A binder at this site has to satisfy several kinds of chemistry at once. The surface mixes leucine and methionine side chains with charged residues and exposed backbone, and any polar group that gets covered needs a partner to replace the water it loses. The target is the transcriptional activator protein CopR from Paracoccus siganidrum, possibly just one domain of it, and the binder is a nanobody. All structures and binding changes here are computed predictions, and none has been confirmed by measurement.

Target sequence: MQATRGGSILQLTAKELALLELMMSAPGRLFSRERILANVWGVSEDPLTNVVDVYIRRLRAKIDHASDDPLIHTVRGLGYRLESIANR

Starting nanobody: QVQLVESGGGLVQAGDSLTLSCAASGRTSSINASGWFRQHPGKEREFVASINLRVGIAYYADSVKGRFTISRDDVKNMVYLQMNSLKPEDTAVYYCAASLSGRPLISVELVDYWGQGTQVTVSS

In silico complex, binder last:
Amino acid sequence: MQATRGGSILQLTAKELALLELMMSAPGRLFSRERILANVWGVSEDPLTNVVDVYIRRLRAKIDHASDDPLIHTVRGLGYRLESIANR
Amino acid sequence: QVQLVESGGGLVQAGDSLTLSCAASGRTSSINASGWFRQHPGKEREFVASINLRVGIAYYADSVKGRFTISRDDVKNMVYLQMNSLKPEDTAVYYCAASLSGRPLISVELVDYWGQGTQVTVSS
Repeated sequence: MQATRGGSILQLTAKELALLELMMSAPGRLFSRERILANVWGVSEDPLTNVVDVYIRRLRAKIDHASDDPLIHTVRGLGYRLESIANR
Repeated sequence: QVQLVESGGGLVQAGDSLTLSCAASGRTSSINASGWFRQHPGKEREFVASINLRVGIAYYADSVKGRFTISRDDVKNMVYLQMNSLKPEDTAVYYCAASLSGRPLISVELVDYWGQGTQVTVSS
């Protein structure tokens, strides 16, 4: 199985792919850091490591190229969502 | 609710290219993913390629990666499959598929609507 965006191969780690697939299951839905942590890492604690924010940054670097419409959006204080601006 | 109509199938020689088209009509705003499956004689339908219509991420079966390209025209509600470097083993009935789910459309269980299929035959 190969995944691409804009013709470019997406080289994602297992966690990055799991994060992407979670957000794609409900495009436009706001995912809190707590919900992402529970669904991707299976834990409800340890927000001090900022692991969700680190993986969002890694995923953005791989899927949101400068010439593309950004897919991953930060909602300050609330979390993250995946949605193409062009489809809004 | 949703109707899918394929076109572009036919008889070609090995090494040739062919483009399949899928026109969607009806309640198309509910479709989150669209793609192509194929059925070889005597076999079950297998995944070929799909695209998430909300975010534009495309998925390809290993047997077609590098040769087939899925694309879309959201204004016309069209999805296309460009098939290059065709081989006799690509001979199958190709079905357009649509899913109301946001999950990657890579299995028949996720398909909510099917087209009627178009025959692609690749002779050696």

Residues are numbered sequentially along each chain, without an antibody numbering scheme. In the starting model, binder A58 and Y60 form backbone hydrogen bonds with the target strand at T4 and Q2. In CDR2, V55 rests against target M24, L71 and L82, while in CDR3, P104 meets E21 on a target helix. Each trial is compared with the baseline, meaning the best design so far.

Trial 1 is L53I, in CDR2. The computed result is essentially unaltered binding to the target. The leucine has no steady contact with CopR, and the isoleucine only grazes target N87. Exchanging two similar hydrophobic side chains at the margin plausibly changes little, and the baseline keeps L53.

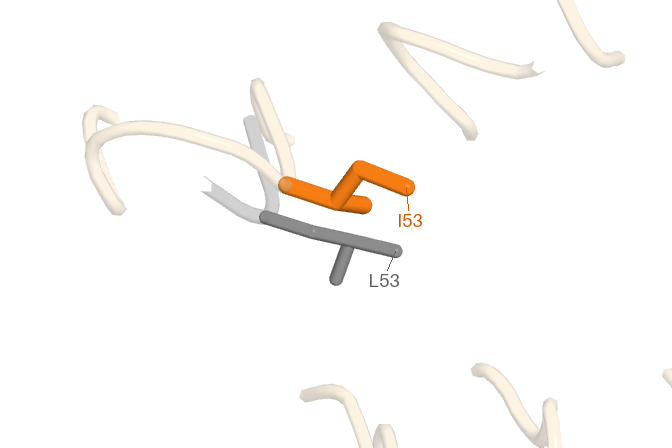
L53I, with no target residue near enough to draw; in the close-ups, old side chains are gray, new ones orange and target residues blue. The close-ups each come from a single predicted structure, whose polar contacts are dashed; the text counts only contacts that most of the models share.

If the binder takes on I106T in CDR3, as in trial 2, its engagement with the target is predicted to be preserved. The isoleucine brushes target M1, and the smaller, more polar threonine settles more fully against it. That extra contact brings no evident benefit, so I106 stays.

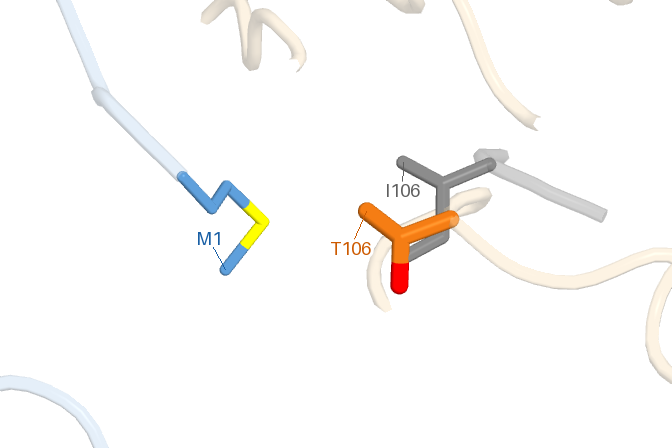
I106T beside target M1.

Trial 3, I57W in CDR2, seems to hurt predicted binding badly. The isoleucine lies against target R5 and L20, but the tryptophan variant cannot be placed on the target with confidence, so its contacts are unknown. A reasonable guess is that the indole is too bulky for a spot right beside the backbone pairing. I57 is retained.

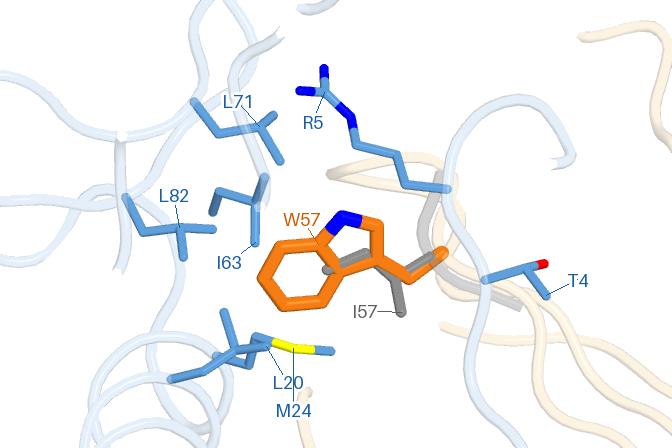
I57W laid onto the earlier design's pose, among target T4, R5, L20, M24, I63, L71 and L82.

Trial 4 makes the CDR2 substitution V55Y, for which the calculation gives tighter binding. Tyrosine keeps the valine's contacts with target M24, L71 and L82, reaches E83, and forms a hydrogen bond to the L82 backbone. The ring probably covers this hydrophobic patch more fully while offering a polar tip to its rim. Although binder Y59 loses contact with target M24, V55Y joins the baseline.

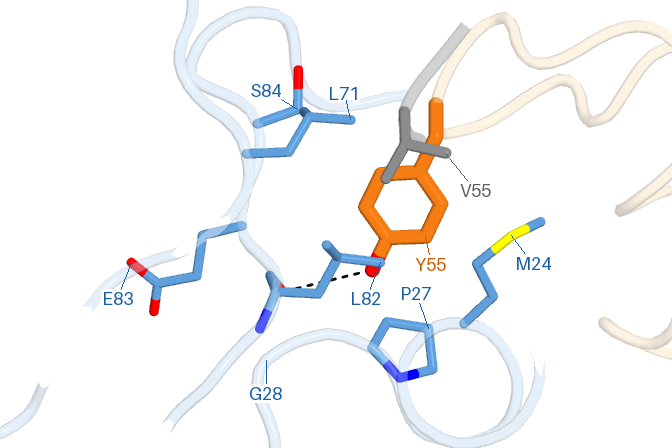
V55Y with target residues including M24, L71, L82 and E83.

With L53Q/A58H/I106E in trial 5, engagement is expected to be impaired. Binder position 53 still has no steady contact, and H58 keeps the backbone bond to target T4. Binder E106 touches target M1 as the isoleucine does, but also brings a negative charge close to target E21. Repulsion is a plausible cause, though the three substitutions are not separated, and none is kept.

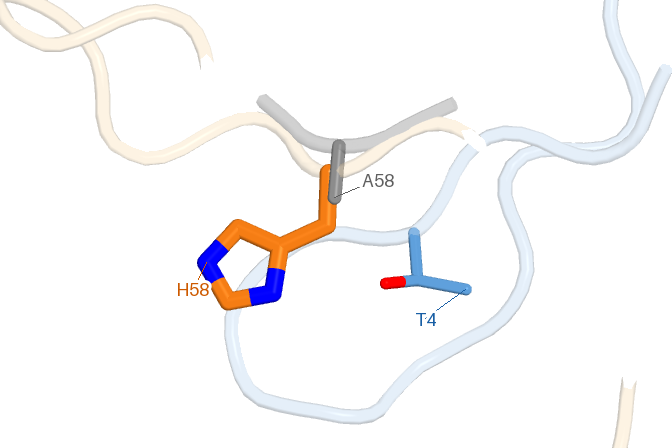
A58H next to target T4.

In trial 6, Y55R appears to do great harm to modelled binding. The tyrosine spans target M24, L71, L82 and E83, whereas the arginine variant yields no reliable complex. Arginine has the length, but its charged end is presumably a poor substitute for an aromatic ring on leucine and methionine. The baseline keeps Y55.

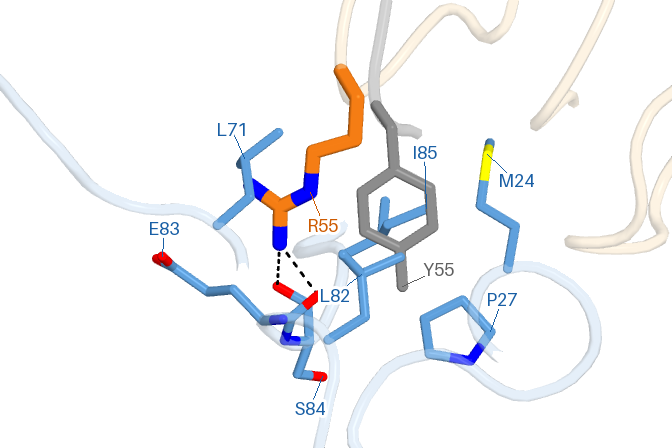
Y55R with target M24, P27, L71 and L82 through I85.

Computed for trial 7, P104H in CDR3: tighter binding to the target. Proline touches only target E21. Histidine lies against L17, L20 and E21 on that helix and hydrogen bonds to the L17 backbone, with a further backbone hydrogen bond to E21. Proline cannot donate hydrogen bonds, so replacing it may help through both backbone and side chain.

Nearby, binder R103 gains contact and a salt bridge with target E21. Binder Y55 shifts its hydrogen bond from the backbone of target L82 to that of E83, while losing its packing against E83. The baseline now carries V55Y/P104H.

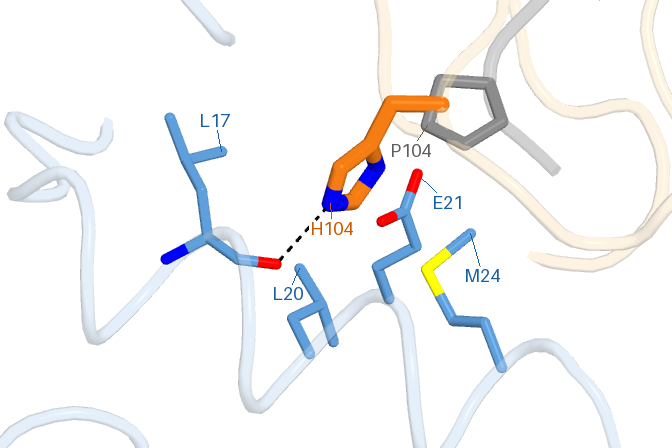
P104H against target L17, L20, E21 and M24.

Should the binder take on Y59F/G102L/H104N, as in trial 8, its predicted engagement stays about the same. F59 retains the tyrosine's contacts with target M1 and A3, and L102 rests on target S25 and P27, where glycine only skimmed the surface. N104 hydrogen bonds to target E21 but gives up the histidine's broader contact, and binder R103 loses its salt bridge. Binder Y55 also adjusts, adding packing against target E83 and S84. Gains and losses may cancel, so this does not show that any one substitution is harmless. The baseline is unchanged.

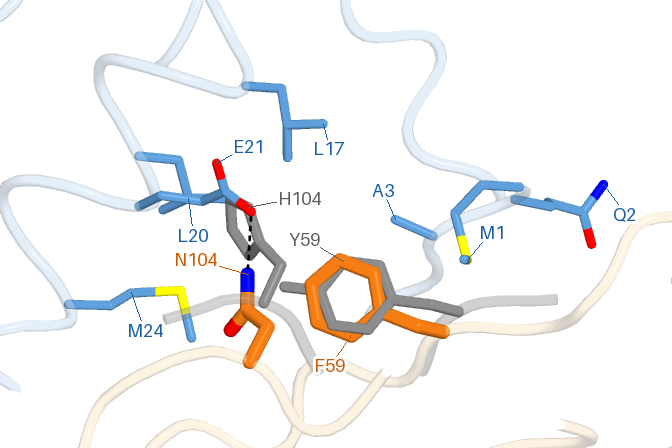
Y59F and H104N with target M1, Q2, A3, L17, L20, E21 and M24.

Trial 9, N32S/G56Y/L110V, changes one residue in each CDR and seems to help predicted binding. The direct contacts do little to explain why. Neither S32 nor V110 holds a steady contact, and Y56 only brushes target T4, R5 and N87, much as glycine brushed T4, R5 and G6. Next door, binder Y55 trades its hydrogen bond to target E83 for packing against E83 and S84, which hints at an indirect effect on the loop. No single substitution can be credited, and all three enter the baseline.

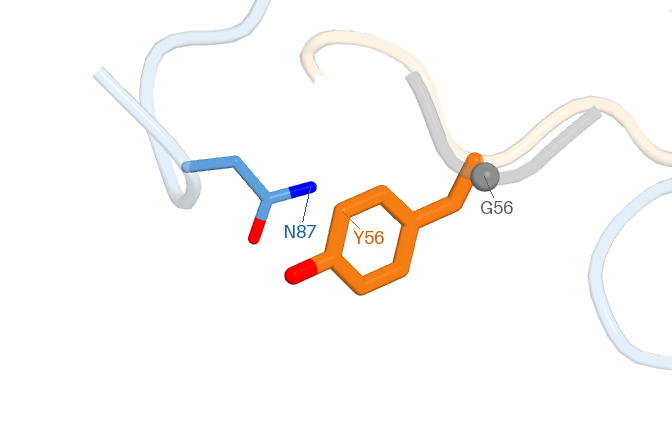
G56Y near target N87.

Trial 10 is the reversion Y55V, and the computed binding is much weaker. Of the tyrosine's partners, target M24, L71, L82, E83 and S84, valine keeps only L71. A new contact between binder I57 and target L10 does not compensate. As trial 4 also suggests, a small hydrophobic side chain seems unable to cover this patch, so Y55 stays.

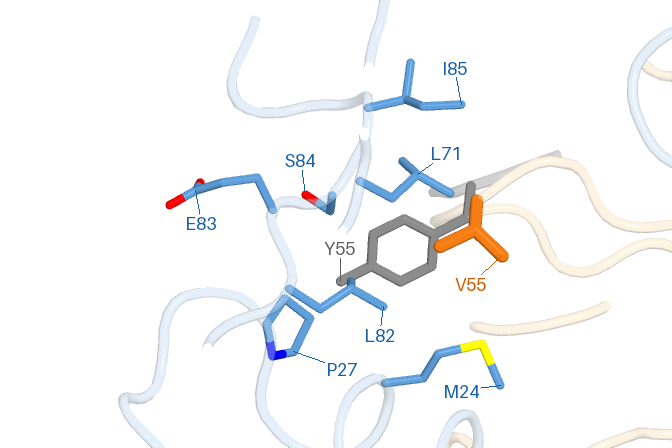
Y55V with target residues including M24, L71, L82, E83 and S84.

If the binder instead carries Y55N, as in trial 11, engagement is predicted to be severely impaired. There is no trustworthy bound structure to compare with the tyrosine's broad contact. Asparagine can form hydrogen bonds, but it is short and polar, and probably lacks the surface needed for target M24, L71 and L82. It is not carried forward.

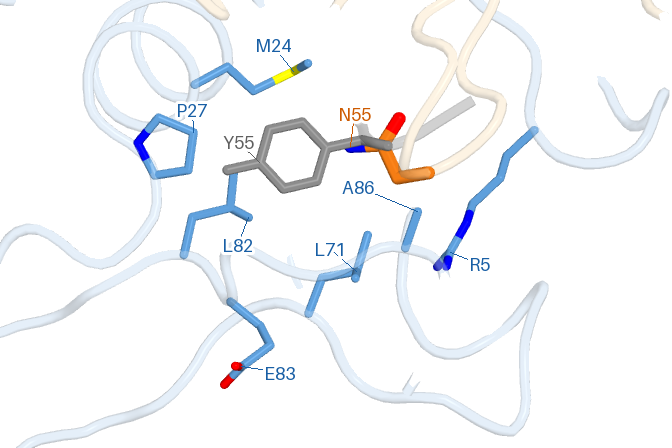
Y55N with target residues including M24, P27, L71, L82 and E83.

In trial 12, the CDR3 substitution G102K looks very damaging to modelled binding. Glycine sits just within reach of target E21, M24 and S25, and the lysine variant finds no convincing placement despite the nearby glutamate. Size alone is a doubtful explanation, since leucine is accommodated in trial 8, albeit alongside other substitutions. Lysine's charge or extra length may be the difficulty. G102 remains.

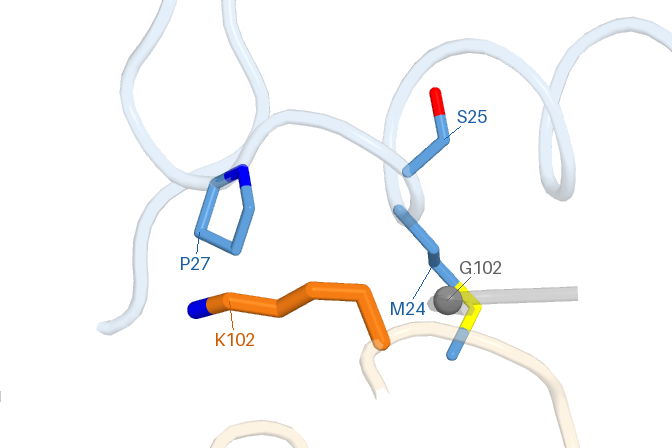
G102K beside target M24, S25 and P27.

For trial 13, Y59L in CDR2, the calculation gives weaker binding. Tyrosine contacts target M1 and A3, while leucine keeps only A3. Binder F47 picks up target M1 and binder I57 picks up target L20, without making up the loss. Since phenylalanine holds both contacts in trial 8, the flat ring probably matters more than the hydroxyl. The baseline keeps Y59.

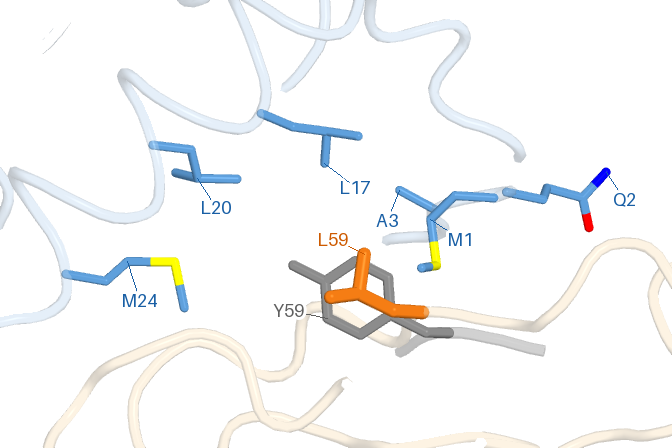
Y59L with target M1, Q2, A3, L17, L20 and M24.

With the reversion H104P in trial 14, engagement is expected to fall sharply. Proline again touches only target E21, losing the histidine's hydrogen bonds and its contacts with L17 and L20. Binder R103 also comes away from E21. This agrees with trial 7 in a different background, and H104 is retained.

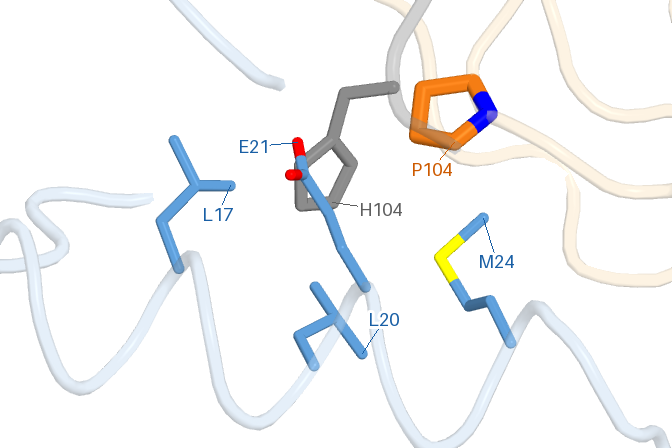
H104P against target L17, L20, E21 and M24.

Trial 15, H104F, seems to cost a great deal of predicted binding. Phenylalanine covers target L17, L20 and E21 and even adds M24, but the hydrogen bonds disappear, along with the contact between binder R103 and target E21. The likely lesson is that filling the space is insufficient when polar groups on the helix need partners. The baseline keeps H104.

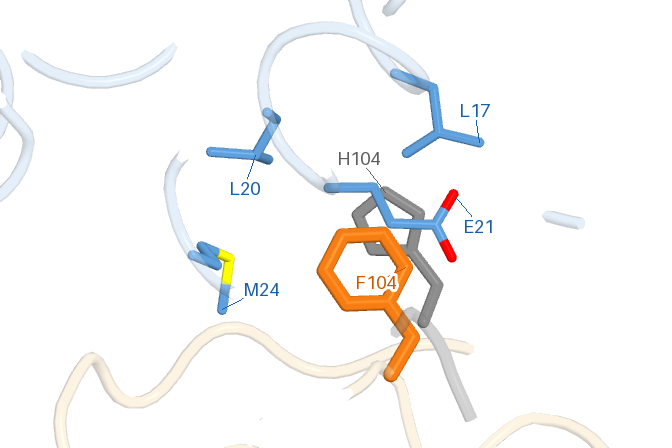
H104F against target L17, L20, E21 and M24.

Computed for trial 16, Y56T in CDR2: roughly unaltered binding. Tyrosine makes only glancing contact with target T4, R5 and N87, while threonine forms a hydrogen bond to N87. An aromatic ring therefore seems unnecessary here, though whether replacing glycine matters in trial 9 remains open. Y56 stays.

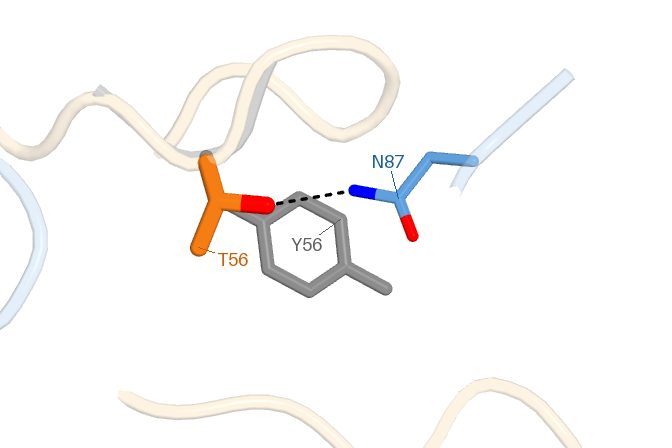
Y56T near target N87.

The best design overall carries N32S/V55Y/G56Y/P104H/L110V. It is predicted to bind far better than the starting nanobody, and its interface is modelled with confidence.

Final sequence: QVQLVESGGGLVQAGDSLTLSCAASGRTSSISASGWFRQHPGKEREFVASINLRYYIAYYADSVKGRFTISRDDVKNMVYLQMNSLKPEDTAVYYCAASLSGRHLISVEVVDYWGQGTQVTVSS

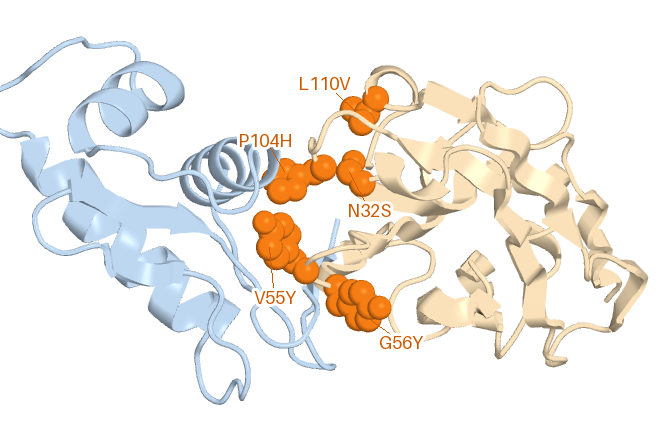
The whole final complex, with the target pale blue, the binder pale orange and the side chains that differ from the start as orange spheres.

The predictions favor a binder that holds three parts of this target together. Along the target's N-terminal strand, they favor backbone pairing through binder A58 and Y60, with an aromatic ring at 59 over target M1 and A3. On the patch formed by target M24, L71 and L82, they favor a large aromatic side chain at binder 55, where tyrosine outperforms valine, asparagine and arginine. At the helix bearing target L17, L20 and E21, they favor histidine at binder 104, which both packs and forms hydrogen bonds, with binder R103 alongside.

Binder positions 53, 56 and 106 tolerate the alternatives tried singly. The predictions argue against tryptophan at 57, leucine at 59, lysine at 102, and proline or phenylalanine at 104. More tentatively, they also argue against placing a negative charge near target E21.